User: A leucine on one of the target's helices lies beneath a cluster of binder side chains, with charged residues close by. The target is a glutamine amidotransferase domain-containing protein from Halobacteriovorax, and the design is a 63-residue minibinder.

Target sequence: MRVVIIDFEDSFTFNIYSMIKELEIEAYVVNYKNFNVDLLSEFSHIILGPGPGSILDYQGYFPLVDKLILDALGQRIKLIGICLGHQLIHNRLGREVSRLENPIHGQSIEFSFPDSKYLTKGLRNKNVSLQFYNSWGVVNGPCNLDFELEIFGTSDEILASFSKNITTYQFHCESIGTSFQKELFHQFLV

Starting binder: LLFHFRFLALPKRSDDDNTVYIYYFEKPDGSEDYVRAVYIIYDKDTGEIEIEAEDVPRSSVPQ

Structure prediction before any mutation:
């Protein structure tokens, strides 16, 4: 297992790295401007990390996100999106990303994960705190991938999506404001 | 959207500047005669990626 975290020049990137290293997993951080198709064969897991701004600031990166999605659907990799990465993946799958009317900055929200076979035992029926820092959200709507499980906020925004090889979190699983962090990381690593 | 797929990466094309990756997917309508082929065309010199798609006969999918 070789994990690469794509750094969109965000201060939270190395917190993701530290969590994976605590799980004794081989991890690497690469700036998004330096990551390309030639490097893909070296990694089993690709994490699109958090980053500033909106997905519109990253349009030049969209073809690479499309390739990553195709590689995950082809079972070559596991693809993970966190915050900005969650938004990039969903947008390329046909979903709208829009500015939140009431941005969730520095807030933890209590949430109960369902008893779903698509969650690992560590997350099933757990009451968790989820830390948010985003000004943008993914609008629920038609999607080019049939996710096995999705988690929605009170305004019908997508907070998390789960499939065999694609997992996305709008919240920061690497933040101390998020509970069950190891279980949240295990969910997309296994 | 339901995907059933076989994955195949093709070798480099003759001009050495491009690599073409081909992904085969089952069509949502359940067609037994056709699959969706998606092409990623990668230019190693510029880093540019082009994406194309078409339906091809299932018999054209490599084993």
């Amino acid at each position: 297992m070789r994990v690469v975290i794509i750094d969109f020049e965000d201060s939270f990137t190395f917190n993701i790295y530290s969590m994976i290293k605590e799980l004794e997993i081989e991890a690497y951080v690469v700036n998004y401007k330096n990551f390309n198709v030639d490097l893909l064969s070296e990694f089993s897991h690709i994490i699109l990390g958090p980053g500033p701004g909106s997905i519109l600031d990253y349009q030049g990166y969209f073809p690479l996100v499309d390739k990553l999605i195709l590689d995950a659907l082809g079972q070559r990799i596991k693809l993970i999106g966190i915050c900005l990465g969650h938004q990039l993946i969903h947008n390329r799958l046909g979903r709208e990303v829009s500015r939140l009317e009431n941005p969730i900055h520095g807030q933890s929200i209590e949430f109960s994960f369902p008893d779903s076979k698509y969650l690992t035992k560590g997350l099933r029926n757990k009451n968790v705190s989820l830390q948010f820092y985003n000004s943008w959200g993914v609008v629920n709507g038609p999607c080019n991938l049939d996710f096995e499980l999705e988690i929605f906020g009170t305004s019908d925004e997508i907070l998390a999506s789960f499939s065999k090889n694609i997992t996305t979190y709008q919240f920061h699983c690497e933040s101390i404001g998020t509970s069950f962090q190891k279980e949240l990381f295990h969910q997309f690593l296994v | 959207l339901l995907f059933h797929f076989r994955f195949l990466a093709l070798p480099k094309r003759s001009d050495d500047d491009n690599t073409v990756y081909i992904y085969y997917f089952e069509k949502p309508d359940g067609s037994e005669d056709y699959v969706r082929a998606v092409y990623i065309i990668y230019d190693k010199d510029t880093g540019e990626i082009e994406i194309e798609a078409e339906d091809v006969p299932r018999s054209s999918v490599p084993q």

How do the two fit together?

Expert: Every structure and binding outcome here comes from computation, not experiment. That leucine is the target's L70, covered by Y23, F25 and I40 from the binder's strands. Around it, the target's helices offer nonpolar V37, P63, L64 and L73 among charged D38, D66, K67 and D71, while its loops contribute R76 and N144. Each step ranks a variant against the incumbent, the best design so far.

User: Take Y23->L, in the binder's second strand. The tyrosine hydrogen-bonds to target K67 and D71 and rests against L70 and D71. How would you characterise the impact on the bound state?

Expert: The bound state is predicted to be destabilised, so the starting design stays. The variant cannot be placed reliably. A leucine side chain makes no hydrogen bonds, which probably contributes to the loss.

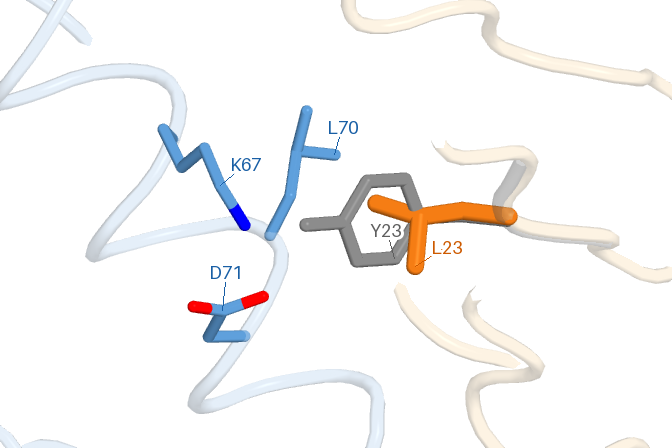
Y23->L is laid onto the earlier pose, with the old side chain gray, the new one orange, and target K67, L70 and D71 blue. Only one of the repeated predictions is pictured each time, with dashes for its possible hydrogen bonds; the text goes by what most predictions agree on, which may be fewer bonds.

User: Binder L10, in the first strand, has no consistent contact with the target. Is L10->D harmful or helpful?

Expert: Helpful, according to the prediction, and this variant becomes the incumbent. The aspartate lies against target R76 and forms a salt bridge with it. The gain likely comes from giving an idle position a charge that complements its neighbour.

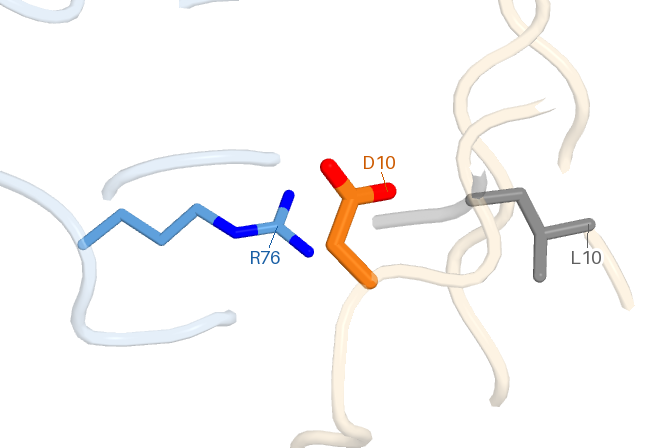
L10->D is shown with target R76, the old binder laid onto the new pose.

User: Binder Y21, in the second strand, rests on target V37 and K67. True or false: with Y21->F, the binder no longer binds as well as the incumbent.

Expert: False; it is predicted to bind about as well, and the incumbent keeps Y21. Phenylalanine meets the same target residues, suggesting that the ring does the work and the hydroxyl adds little.

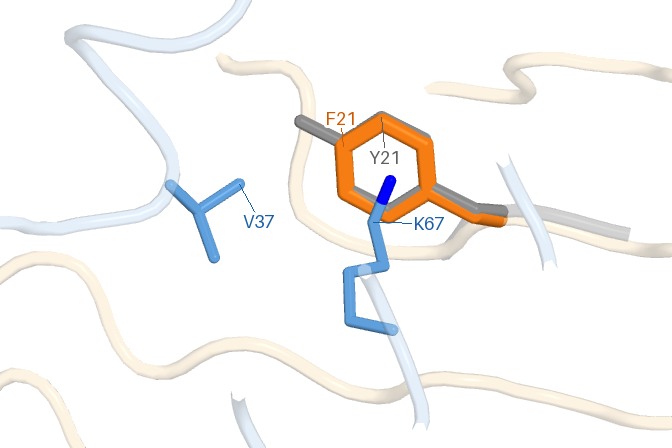
Y21->F is shown beside target V37 and K67.

User: In the fourth strand, binder I49 sits against target V37, P63 and L64. Would I49->L be a gain or a loss for binding?

Expert: Neither one, as modelled, so I49 stays. Leucine reaches the same residues, and binder F7 picks up a contact with target L73. This nonpolar patch seems to accept either branching pattern in a side chain of this size.

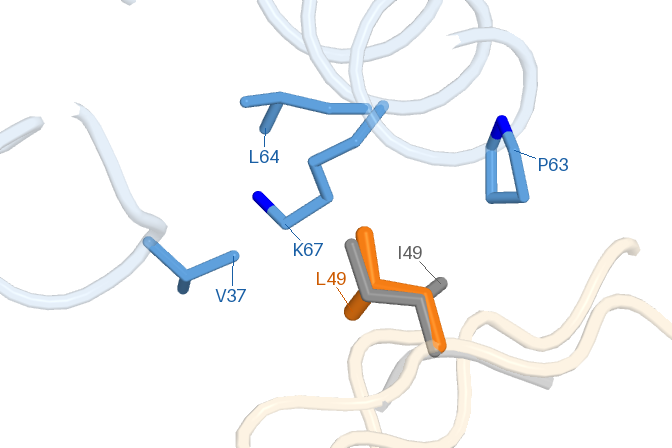
I49->L appears among target V37, P63, L64 and K67.

User: On the same strand, binder I51 touches target P63 and D66. Is binding preserved, improved, or reduced following I51->M?

Expert: Predicted binding is greatly reduced, and the mutation is dropped. No dependable pose emerges, so the cause is uncertain. Isoleucine branches near the backbone and suits a strand, and the longer, more flexible methionine may hold this region less firmly.

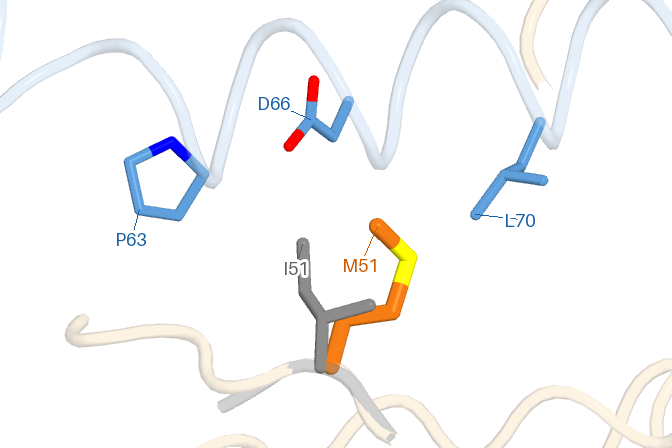
I51->M is overlaid on the earlier pose near target P63, D66 and L70.

User: Binder L2, in a loop, leans on target L70 in the incumbent. What does L2->Y do to the bound state?

Expert: It is strongly destabilised in the prediction, so L2 remains. The variant's placement is too uncertain to read contacts from. Possibly the bulkier ring, with its polar tip, cannot settle where leucine does.

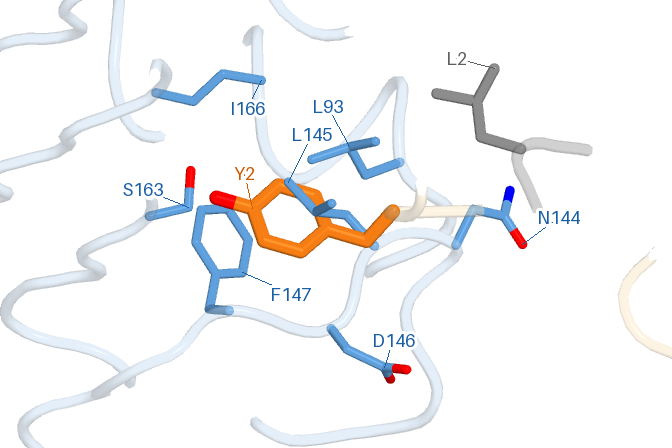
L2->Y is laid onto the earlier pose, with target residues including L93, N144, D146 and F147.

User: Back at binder Y23, which hydrogen-bonds to target K67 and D71 and covers L70, is Y23->H harmful or helpful?

Expert: Harmful, the prediction suggests, and the incumbent stands. The binder takes a different pose, where histidine hydrogen-bonds to target S18 and the backbone of F14, and lies against N15 and S18. Since leucine also falls short, the original site probably needs tyrosine's combination of reach, ring and hydroxyl.

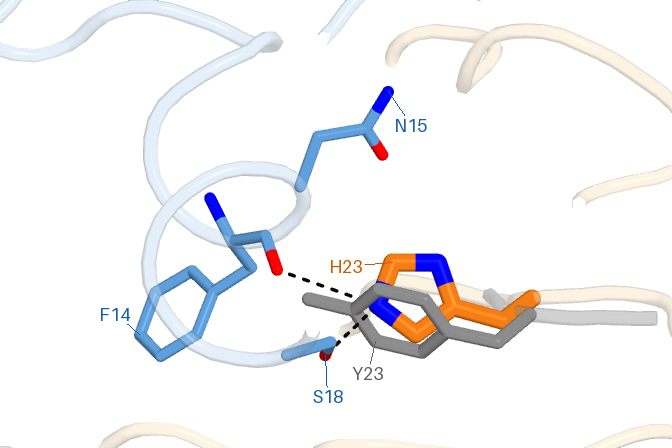
Y23->H is shown with target F14, N15 and S18, the old binder laid onto the new pose.

User: Binder P11, in the first strand, makes no lasting contact with the target. True or false: with P11->E, the binder no longer binds as well as the incumbent.

Expert: False; it is predicted to bind far better, and E11 joins D10 in the new incumbent. Glutamate makes no lasting contact either. Binder F7 gains a contact with target L73, but that also happens with I49->L to no benefit, so the contacts do not explain the result. Removing proline, which lacks a backbone NH, may let the strand form more regularly, or the added negative charge may help.

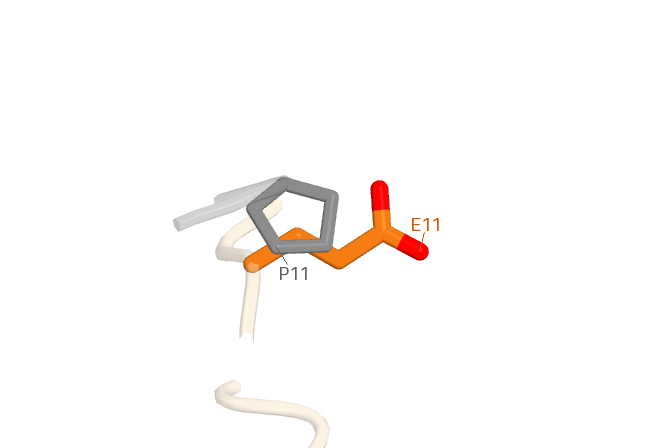
P11->E is shown with no target residue near enough to draw.

User: Binder Y42, in the third strand, lies against target V37 and D38 and hydrogen-bonds to D38. Would Y42->R be a gain or a loss?

Expert: A large predicted loss, so Y42 is kept. Arginine still touches target V37 and forms a salt bridge with D38, but binder I49 loses its contact with V37. The charge pair apparently cannot replace a rigid ring that may also organise the neighbouring packing.

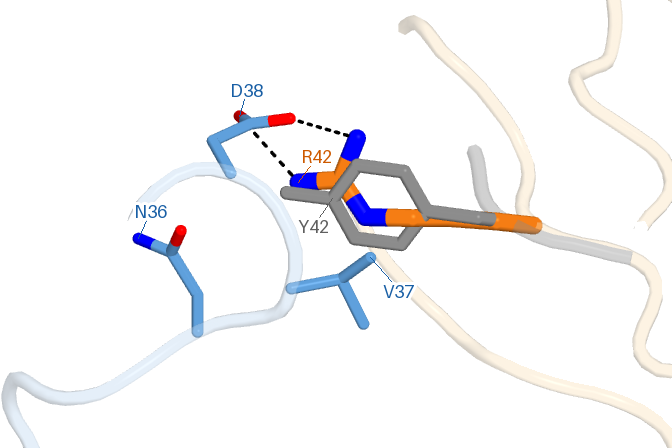
Y42->R is shown beside target N36, V37 and D38.

User: Binder F5, in a loop, touches target L73 and G74 in the starting design but has no stable contact in the incumbent. Is binding preserved, improved, or reduced following F5->G?

Expert: Improved, by the computed ranking, and G5 is carried forward. Glycine only grazes target N144, but binder F3 now settles on target L70 and L73, and binder H4 on target N144. Less bulk and a freer backbone probably let the loop bring these neighbours onto the surface.

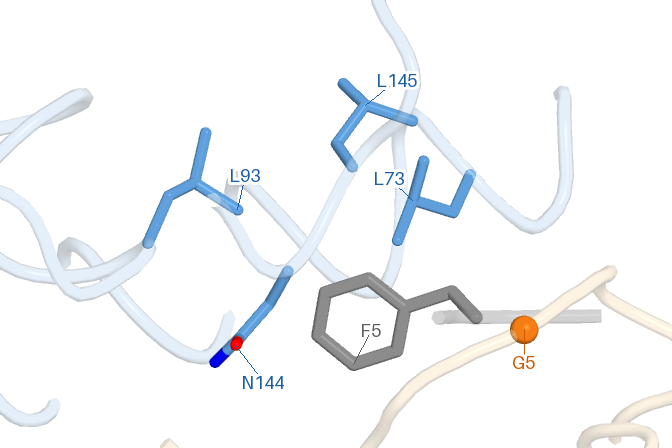
F5->G appears with target L73, L93, N144 and L145.

User: Binder Y21 still rests on target V37 and K67. How would you characterise the impact of Y21->N on the bound state?

Expert: The modelled bound state is destabilised, and the incumbent is unchanged. Asparagine hydrogen-bonds to target K67 but gives up the packing against both residues. With phenylalanine tolerated, this suggests that a broad nonpolar surface matters more here than a hydrogen bond.

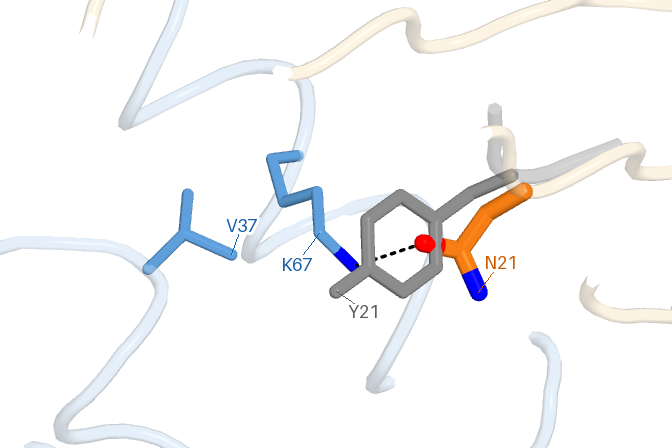
Y21->N is shown next to target V37 and K67.

User: Binder I49 spans target V37, P63 and L64. Is I49->V harmful or helpful?

Expert: Harmful, going by the prediction, so isoleucine stays. Valine retains only the contact with target P63. One carbon smaller than isoleucine or leucine, it seems too short to cover the patch.

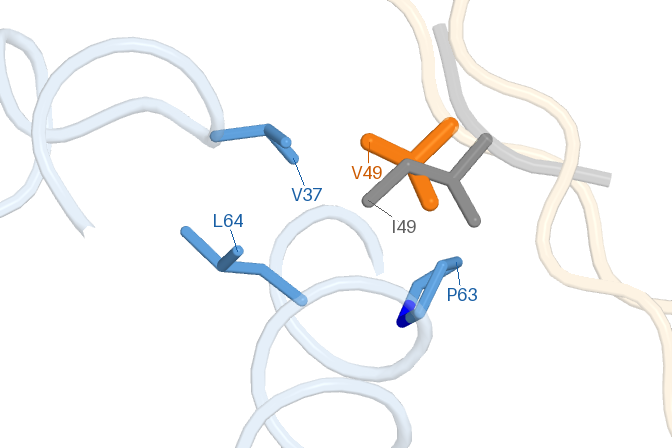
I49->V is shown with target V37, P63 and L64.

User: Binder G5 just brushes target N144. True or false: with G5->I, the binder no longer binds as well as the incumbent.

Expert: True, it is expected to bind less well, and glycine is retained. Isoleucine only skims target L73 and N144, although binder H4 gains a hydrogen bond to target D146. Both phenylalanine and isoleucine rank below glycine, consistent with a loop that benefits more from freedom than from bulk here.

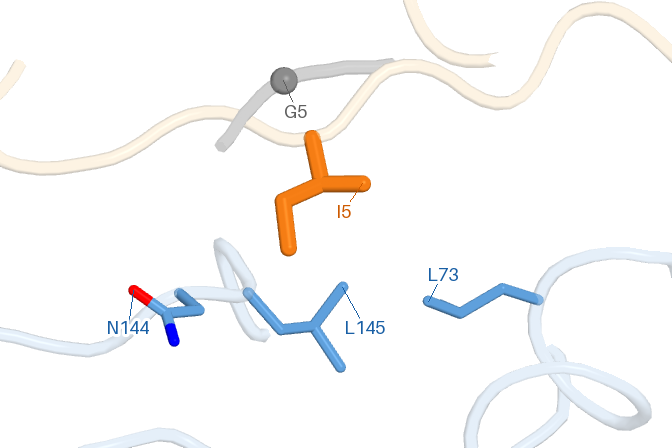
G5->I appears near target L73, N144 and L145.

User: Would I49->D, replacing the binder's isoleucine against target V37, P63 and L64, be a gain or a loss?

Expert: A large loss in predicted binding, and the incumbent holds. There is no trustworthy pose for this variant. Aspartate is short and charged, and burying it would likely cost its bound water with no polar partner in return.

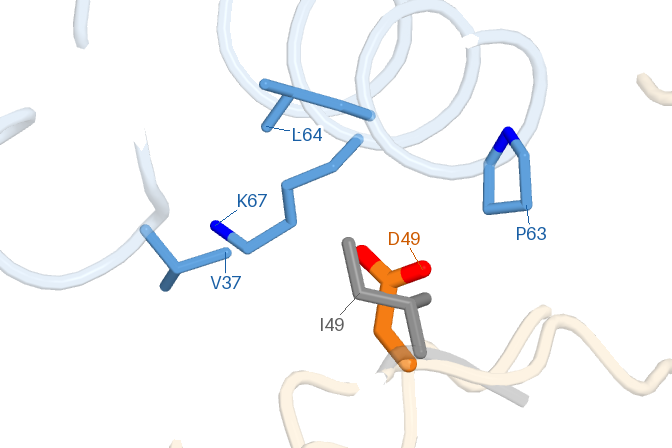
I49->D is overlaid on the earlier pose among target V37, P63, L64 and K67.

User: Binder F3, in a loop, contacts target L70, L73 and N144. Is binding preserved, improved, or reduced following F3->I?

Expert: Roughly preserved in the prediction, so the incumbent keeps F3. Isoleucine holds on to target N144 alone, but binder L1 now lies against target I69 and L70 and makes a backbone-to-backbone hydrogen bond with target R92. These new contacts may offset the lost ones.

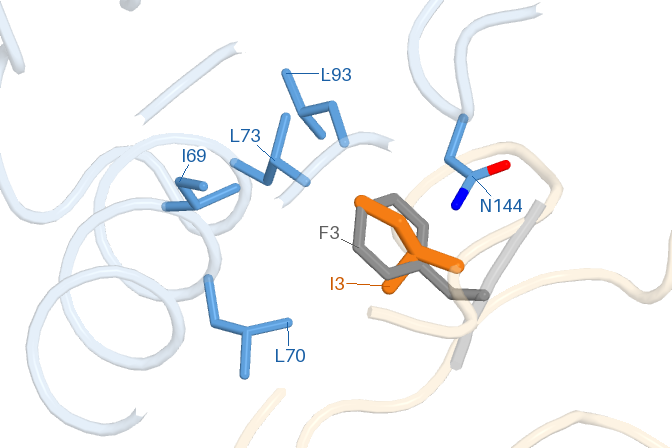
F3->I is shown with target I69, L70, L73, L93 and N144.

User: With G5 now in the binder, Y42 still sits on target V37 and D38 and hydrogen-bonds to D38. How does Y42->R affect the bound state at this step?

Expert: It is again predicted to be strongly destabilised, and tyrosine stays. Arginine touches target V37 and pairs with D38 as before, but this time binder I49 loses no contact. That points to the missing tyrosine itself as the likelier cause in both steps.

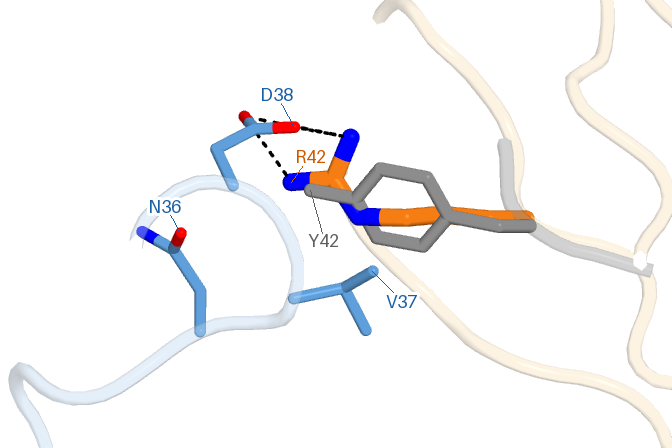
Y42->R is drawn with target N36, V37 and D38.

User: Which design ranks highest overall?

Expert: The one carrying L10->D, P11->E and F5->G. It is predicted to bind far better than the start, and its interface is modelled with confidence.

Final binder: LLFHGRFLADEKRSDDDNTVYIYYFEKPDGSEDYVRAVYIIYDKDTGEIEIEAEDVPRSSVPQ

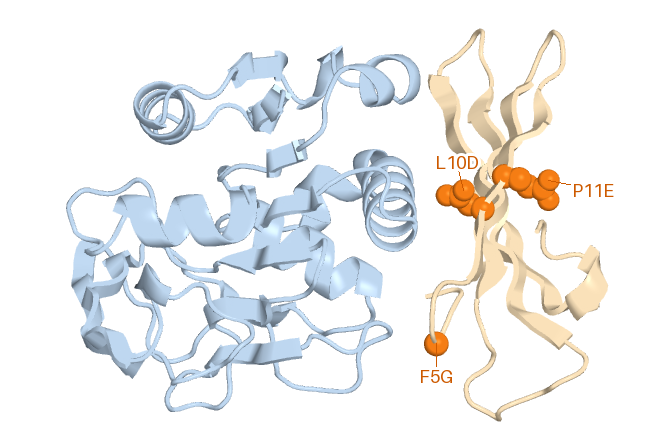
The whole final complex has the target in pale blue and the binder in pale orange, with side chains that differ from the start as orange spheres.

User: What does this target want from a binder?

Expert: The predictions favor nonpolar cover over the target's helices, with polar partners at the edges. Binder position 23 does best as tyrosine, covering target L70 while hydrogen-bonding to K67 and D71. Binder position 21 suits an aromatic ring against target V37 and K67, and position 42 prefers tyrosine at target V37 and D38. Binder position 49 takes isoleucine or leucine over target V37, P63 and L64, and position 51 prefers isoleucine to methionine. Binder F7, F25 and I40 also line the interface, though no mutation tests them.

Around that core, the favored binder has aspartate at 10 facing target R76, glutamate rather than proline at 11, glycine at 5, and phenylalanine or isoleucine at 3. The predictions argue against tyrosine at binder position 2, bulk at 5, leucine or histidine at 23, and a shorter or negatively charged side chain at 49. They also disfavor trading a ring for a polar contact, as with asparagine at 21 or arginine at 42.